Tuning a minibinder against a Lysobacter DUF2489 protein

Our target was a DUF2489 domain-containing protein from an unclassified Lysobacter, possibly just one domain of it.

Target sequence: MDAETLRFLITIVGATATFCWGLWTWRTARRDQLQAQRQEGERLAEARRIEATRPFLEKQLELYAEAARVCARIASAHDGADAVARFWELYWGELALVENREVEAKMVQFGQALQYMPEDRSELRHRALELAAACRASLARSWGVDAWVAPDLASERSGPPKRA

Starting binder: SEEERERREDRLFELAMLGLELAFLIATKGGGSPRVRRLLEEAKEFYNWAYRELQYPDYNADLVEDAIREIKELLEEVIAS

Computed backbone of the complex, before any changes:
């Protein structure tokens, strides 16, 4: 094999190696770029999701707090005619737009108690407390704070926490 | 007695209203500063304790009232942050 043929073969091998390495580096960079674009898109979608849900959460808090207060007023035998009217306005209207299934069920149960047992203050107070608990749980679930739903009542009774 | 049951239920209602506000603040400010996150965790601890304590017929009313006051102070600090 003469020197001209050897130089030619070395040139071909070198060019092939450079091309293959170039393709490999380009393919790796393209994958890294696509991965970075996906991660940025996921972060932007999460930020849009949070920002889009804040007005809903504010409305949910407003209406849930009002519903709980209205039920408490009815159950406490305060001048309740306005409170009863407001309960039914919430039940048939604005609350239905923000409630989950559990809050809906507790609204139904309070409404039934109000219709069929309006003088049973203990029952009305119990149903109002259940509604308030359902509203809190619904708020917590709306944005993934679902670990805070209700205290574990099977645990051993303890003393109060201390402020750090 | 009926009066004691009504006082317990009134404390449960007050705690429930604080619970609503706490859940909202955790959702809207829980991604904030380390101080805000600590305040919210402390409020959650007082809430969970008070809720559990109120389930007992012989609950300590003075300690529950103290816990409710602490929750209110903690939430006010969060709102002011």
């Amino acid at each position: 094999m003469d020197a001209e043929t050897l130089r030619f073969l070395i040139t071909i091998v070198g060019a092939t190696a450079t091309f293959c390495w170039g393709l490999w580096t380009w393919r790796t960079a393209r994958r890294d770029q696509l991965q970075a674009q996906r991660q940025e898109g996921e972060r932007l979608a999460e930020a849009r999701r949070i920002e889009a849900t804040r007005p809903f959460l504010e409305k949910q808090l407003e209406l849930y707090a009002e519903a709980a207060r209205v039920c408490a007023r009815i159950a406490s035998a305060h001048d309740g005619a306005d409170a009863v009217a407001r309960f039914w306005e919430l039940y048939w209207g604005e609350l239905a737009l923000v409630e989950n299934r559990e809050v809906e069920a507790k609204m139904v149960q309070f409404g039934q108690a109000l219709q069929y047992m309006p003088e049973d203050r203990s029952e009305l107070r119990h149903r109002a407390l259940e509604l308030a608990a359902a509203c809190r749980a619904s708020l917590a679930r709306s944005w993934g704070v679902d670990a805070w739903v209700a205290p574990d009542l099977a645990s051993e009774r303890s003393g109060p926490p201390k402020r750090a | 007695s009926e009066e004691e049951r009504e006082r317990r239920e009134d404390r449960l209602f007050e705690l429930a209203m604080l619970g609503l506000e706490l859940a909202f603040l955790i959702a809207t400010k829980g991604g904030g500063s380390p101080r805000v996150r600590r305040l919210l965790e402390e409020a959650k601890e007082f809430y969970n304790w008070a809720y559990r304590e109120l389930q007992y017929p012989d609950y300590n009313a003075d300690l529950v009232e103290d816990a409710i006051r602490e929750i209110k102070e903690l939430l006010e600090e969060v709102i002011a942050s």

Every structure and binding verdict here came from prediction, and none was measured.

We began with Y59E, in a binder loop where the tyrosine only grazed the target's R157. With this swap, the predicted affinity fell, and we kept the starting design as the parent. The variant could not be placed on the target with confidence, so its contacts were uncertain. Another negative charge beside the binder's D58 may have unsettled the loop, but that is a guess.

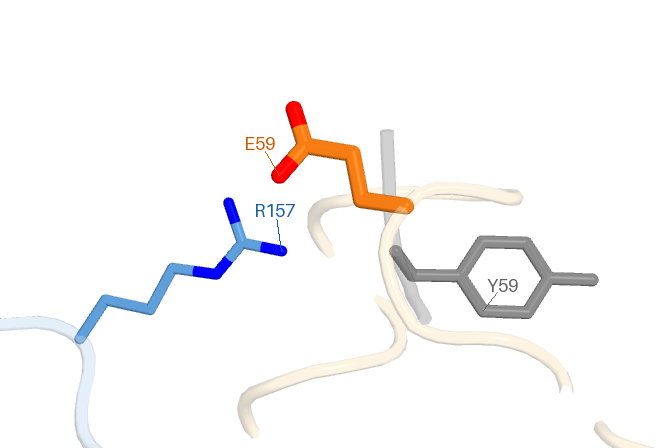
Y59E, overlaid on the parent's pose near target R157, with the old side chain gray, the new one orange and target residues blue. Here and below, any dashes link polar atoms that lie close in one sampled model; the text counts only contacts that most of the models share.

Next came A23V, in the binder's first helix, where alanine lay against the target's L139 and W148. Here the modelled binding was stronger than the parent's, and this variant became the new parent. Valine kept those neighbors and reached target A140, although binder L20 lost touch with target Y64. The extra methyl groups probably filled spare room in a hydrophobic hollow.

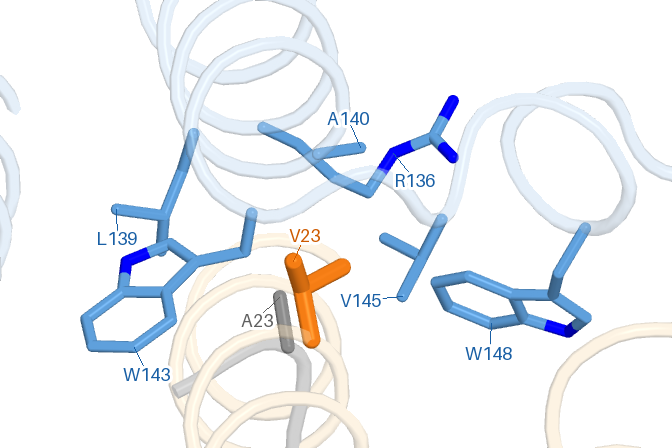
A23V among target L139, A140, W143, V145 and W148.

E73W, in the third helix, replaced a glutamate that formed a salt bridge with the target's R163. The computed verdict was neutral, so the parent stayed. Tryptophan found no lasting partner, and the binder's F46, L74 and E77 also let go of R163. That arginine sits in the target's terminal loop, and an exposed, perhaps mobile grip there may have been worth little.

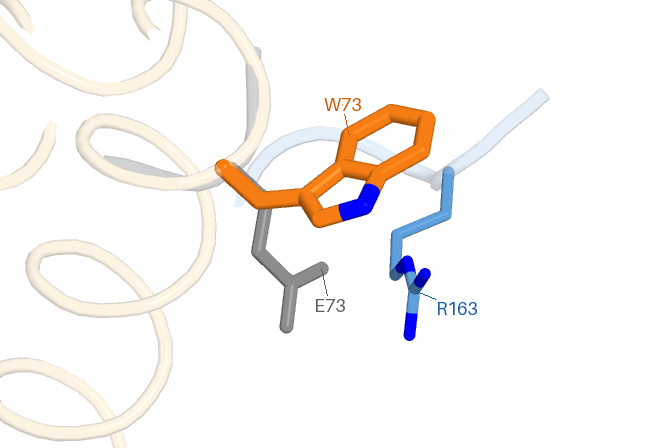
E73W beside target R163.

Y59R returned to the loop tyrosine that brushed target R157. As I read the prediction, this swap was a non-event. Arginine made no steady contact, and the binder lost the bridge from D58 to target R157 and the contact from A27 to target W143. Binder R5 gained a hydrogen bond to target S122, while binder R37 came near the like-charged target R43. Evidently tyrosine itself was dispensable, though the contacts did not explain why arginine fared better than glutamate.

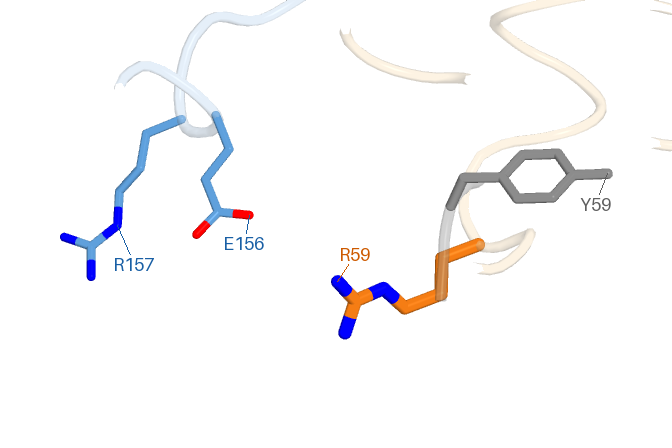
Y59R near target E156 and R157.

Y47V, in the second helix, removed a tyrosine that hydrogen-bonded to the target's R136 and leaned on its W148. Honestly, this mutant looked like a setback in the model, and we dropped it. Valine still touched W148, and binder N48 picked up a hydrogen bond to that tryptophan, but the bond to R136 was gone. The position seemed to need tyrosine's reach and polar tip.

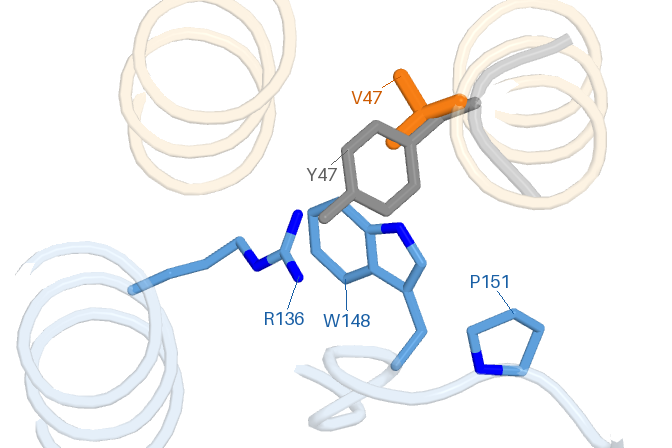
Y47V with target R136, W148 and P151.

The next step was A27E, late in the first helix, where alanine rested against the target's W143. With this swap, the predicted affinity dropped sharply, and the parent stood. Glutamate actually added contacts, hydrogen-bonding to W143 and touching target V145. But a carboxylate must shed water to enter such a snug, greasy spot, and that cost, perhaps with crowding, likely outweighed the new bond.

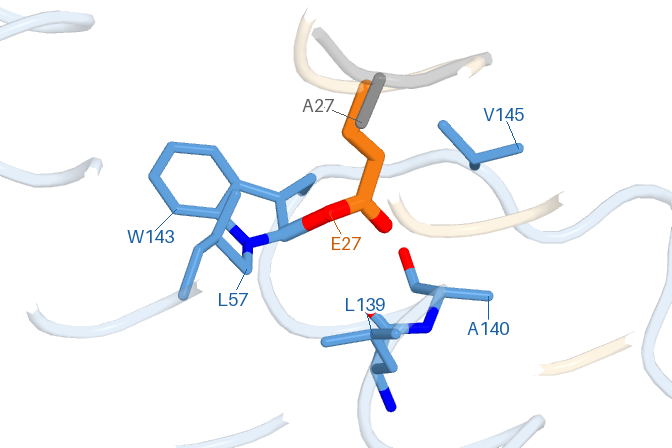
A27E among target L57, L139, A140, W143 and V145.

F24I changed a first-helix phenylalanine that spanned the target's L57, E58 and L61. This variant's computed binding was weaker than the parent's, so we set it aside. Isoleucine held only L61. The binder's E9, M17 and T28 lost their contacts with target L129, A65 and R54, respectively, although binder N48 gained a bond to target W148. Being hydrophobic was apparently not enough, since the broad ring had covered surface that a shorter, branched chain could not.

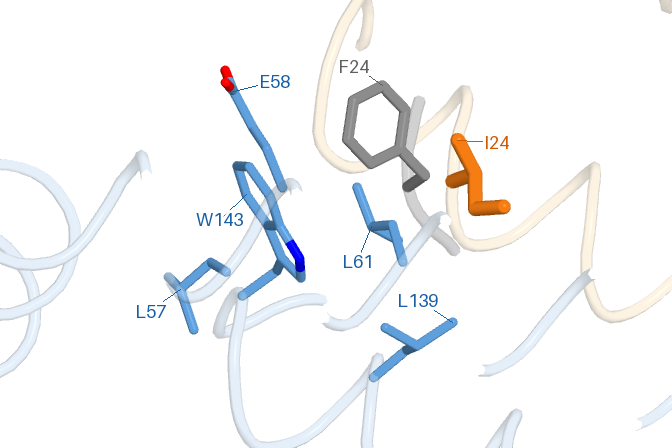
F24I with target L57, E58, L61, L139 and W143.

F13V, earlier in that helix, replaced a ring nestled among the target's A68, R69, A72 and L129. The prediction classed it as destabilizing for binding, and it was not kept. Valine retained only A72 and L129, and the binder's E6, E9 and M17 lost contacts too. The target's small alanines presumably left a space that took a large side chain to fill.

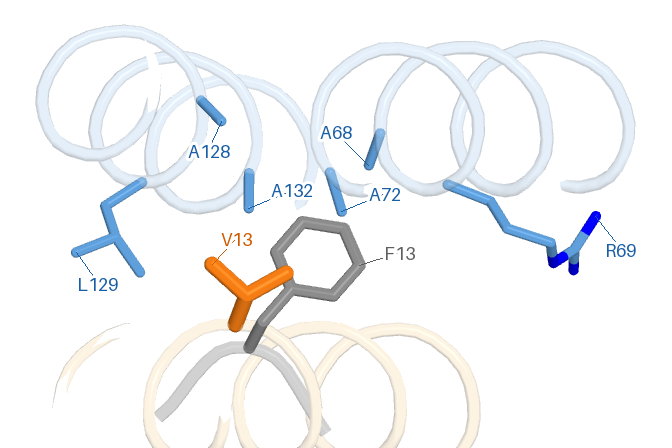
F13V among target A68, R69, A72, A128, L129 and A132.

K44W altered a second-helix lysine that lay along the target's W148. To my eye, the predicted binding was unmoved, and so the parent remained. Tryptophan spread across target W148, V149, A150 and P151, and the binder's V23, E41 and N48 gained contacts. However, binder Y47 came off W148, and binder E9 off target L129. The new surface may simply have been traded for old.

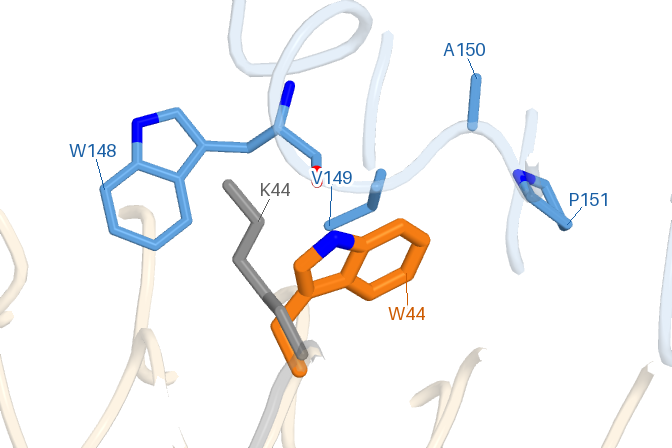
K44W alongside target W148, V149, A150 and P151.

E9S shortened a first-helix glutamate that formed a salt bridge with the target's R125 and touched its L129. Frankly, the mutant looked like a wash in the model, and we left it behind. Serine hardly reached either residue, and the binder's E6 and D10 lost their bonds to R125. But binder E2 formed a new bridge to it, suggesting that the acids here could stand in for one another.

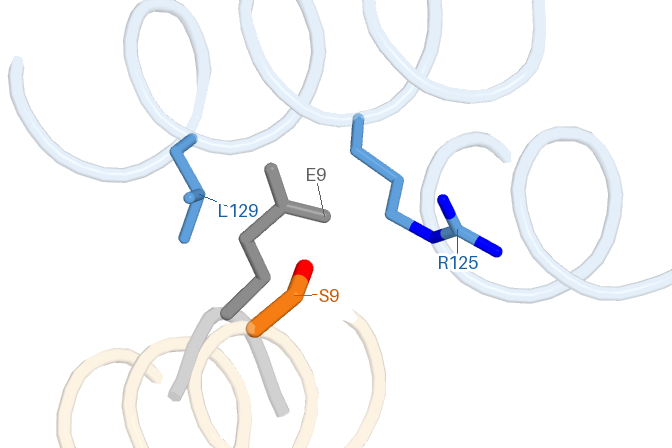
E9S near target R125 and L129.

E70V took away a third-helix salt bridge to the target's R163. With this swap, the expected affinity stayed where it was, as did the parent. Valine lay against the arginine, the binder's L74 and E77 lost hold of it, and binder N48 bonded to target W148. Again, charge pairing at R163 appeared to contribute little.

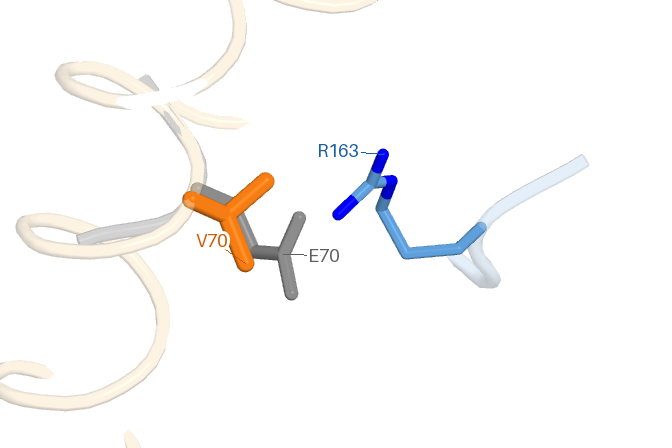
E70V beside target R163.

E73L revisited the nearby glutamate that also paired with target R163. This variant's predicted binding was on par with the parent's, and we did not adopt it. Leucine had no steady target contact, and nothing else shifted. That made it a cleaner test than the tryptophan, and both implied that this salt bridge was expendable.

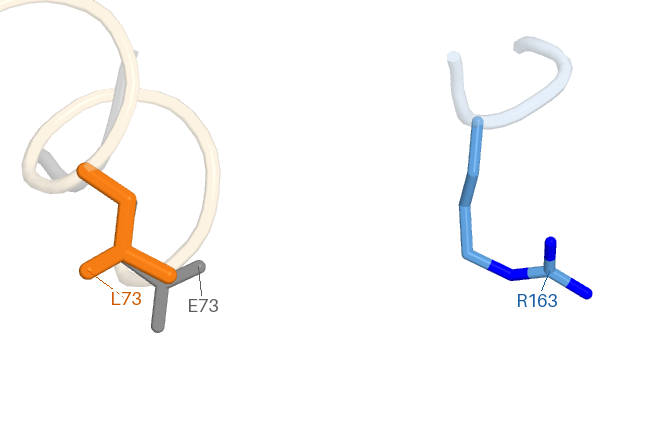
E73L beside target R163.

L20M changed a mid-helix leucine in the first helix, then touching the target's A65, C135 and R136. The computed verdict was stabilizing, and this became the parent, with V23 carried along. Methionine gave up A65, kept C135 and R136, and reached target Y64, A132 and L139. The binder's F13 and A16 also met A132, and binder R5 bonded to target S122. The longer, flexible chain probably fitted better between the target's helices, letting its neighbors settle closer.

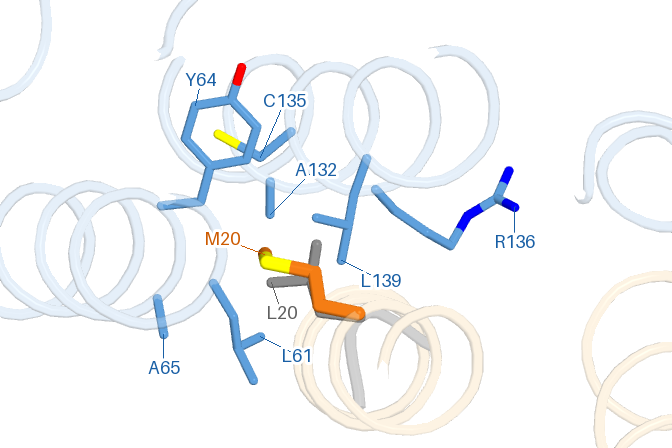
L20M among target L61, Y64, A65, A132, C135, R136 and L139.

A16E came one helical turn earlier, where alanine touched only the target's A132. The way I saw it, this was a predicted gain, and it joined V23 and M20 in the parent. Glutamate ran along target A132, A133 and R136 and formed a salt bridge with that arginine. Unlike the glutamate at position 27, it had an opposite charge within reach, which likely repaid the cost of shedding water.

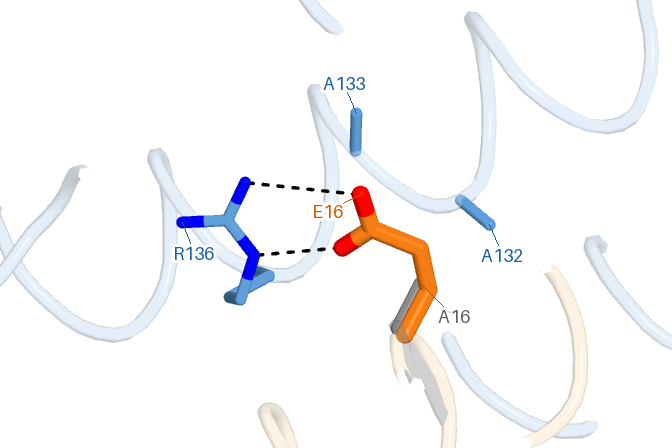
A16E with target A132, A133 and R136.

Y51F removed the hydroxyl from a second-helix ring resting on the target's P151. Honestly, the modelled result looked like a draw, so we kept tyrosine. Phenylalanine held the same proline, while binder Q55 gained target L153 and binder E42 lost its bridge to target R163. The ring, rather than the hydroxyl, seemed to make this contact.

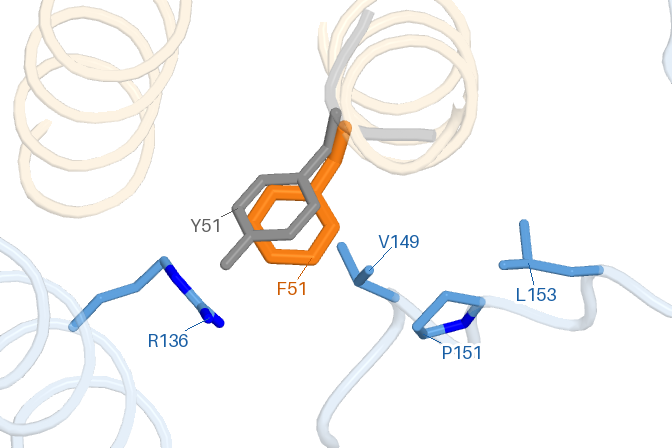
Y51F with target R136, V149, P151 and L153.

L74E put an acid in place of a third-helix leucine that lay against the target's R163. With this swap, the computed affinity held level, and the parent carried on. Glutamate only skimmed the arginine and formed no salt bridge. An opposite charge nearby apparently offered nothing without the geometry to pair.

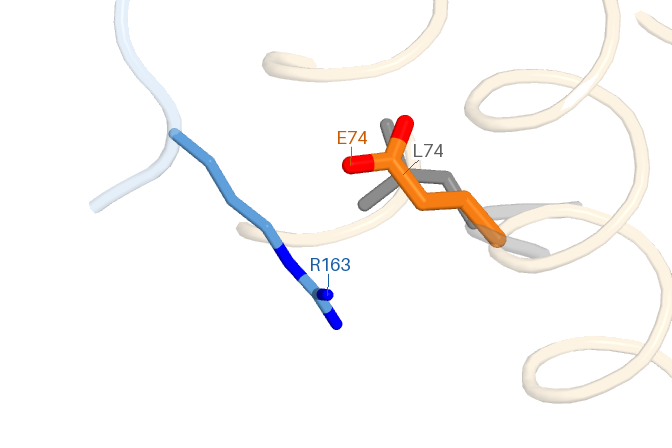
L74E beside target R163.

E21Y replaced a first-helix glutamate that scarcely reached the target's L61. This variant's predicted binding matched the parent's, and it was not carried forward. Tyrosine settled against L61 and hydrogen-bonded to target R69. Those looked like useful contacts, and they did not explain the flat result.

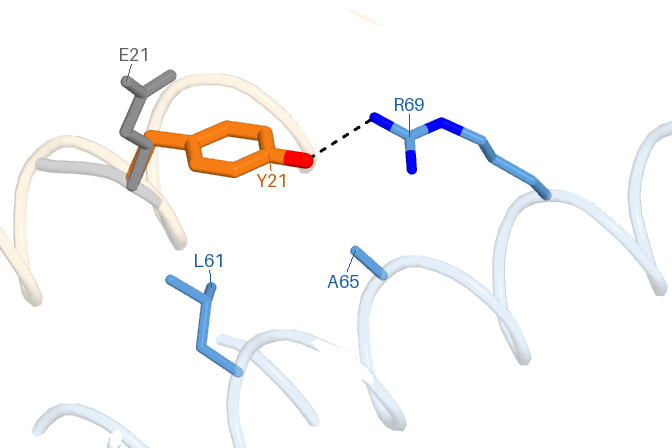
E21Y with target L61, A65 and R69.

L74Q tried a neutral, polar side chain in place of the leucine against target R163. The prediction classed it as neutral for binding, leaving the parent in place. Glutamine made no lasting contact. Binder E42 lost its bonds to target R163 and A164, binder E77 lost its bridge to R163, and binder Q55 gained target L153. Together with the glutamate result, this suggested that the leucine's contact mattered little.

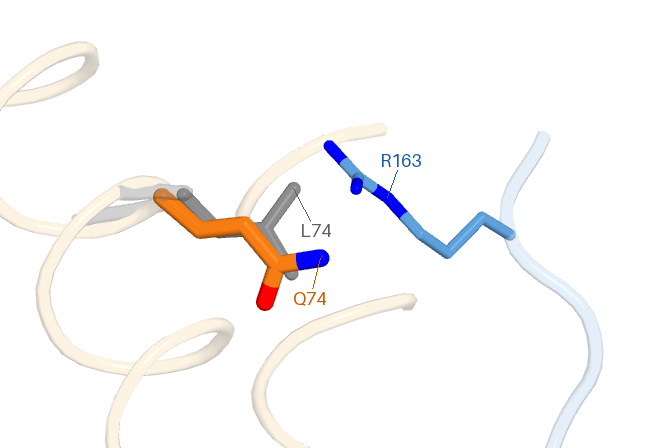
L74Q beside target R163.

The best design overall was therefore A16E/L20M/A23V. It was predicted to bind far better than the starting design, with a confidently modelled interface.

Final binder: SEEERERREDRLFELEMLGMELVFLIATKGGGSPRVRRLLEEAKEFYNWAYRELQYPDYNADLVEDAIREIKELLEEVIAS

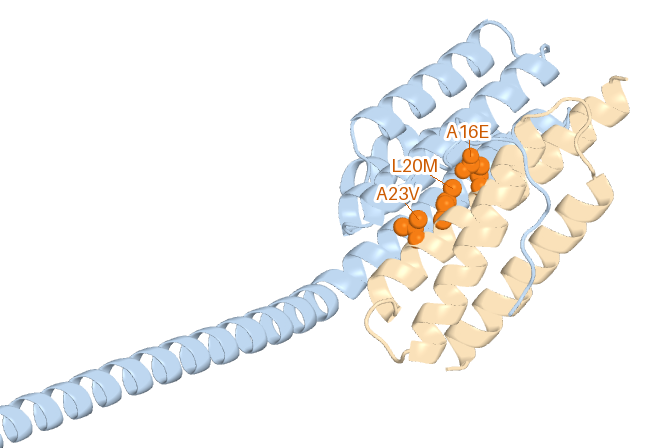
The final complex, with the target pale blue, the binder pale orange and the side chains changed by A16E/L20M/A23V as orange spheres.

So what did this target want? The predictions favored a closely fitted, largely hydrophobic face on the binder's first helix. That meant large rings at F13, against target A68, A72 and L129, and at F24, against target L57, E58 and L61. Between them, they favored a flexible methionine at position 20 and a compact valine at 23, both reaching target L139, with alanine retained at 27 against target W143. The polar contacts they rewarded centered on target R136, held by a salt bridge from binder E16 and a hydrogen bond from binder Y47.

The predictions argued against shrinking F13, F24 or Y47, and against glutamate at 59 or, above all, at 27. They were indifferent to the swaps tried at 9, 21, 44 and 51, and at 70, 73 and 74 around target R163. The binder's W49 and R52 hydrogen-bonded to the backbone of the target's terminal loop but were never varied, so their importance remained open. Overall, the models favored filling the space along the target's helices and placing a charge where it could actually meet a partner.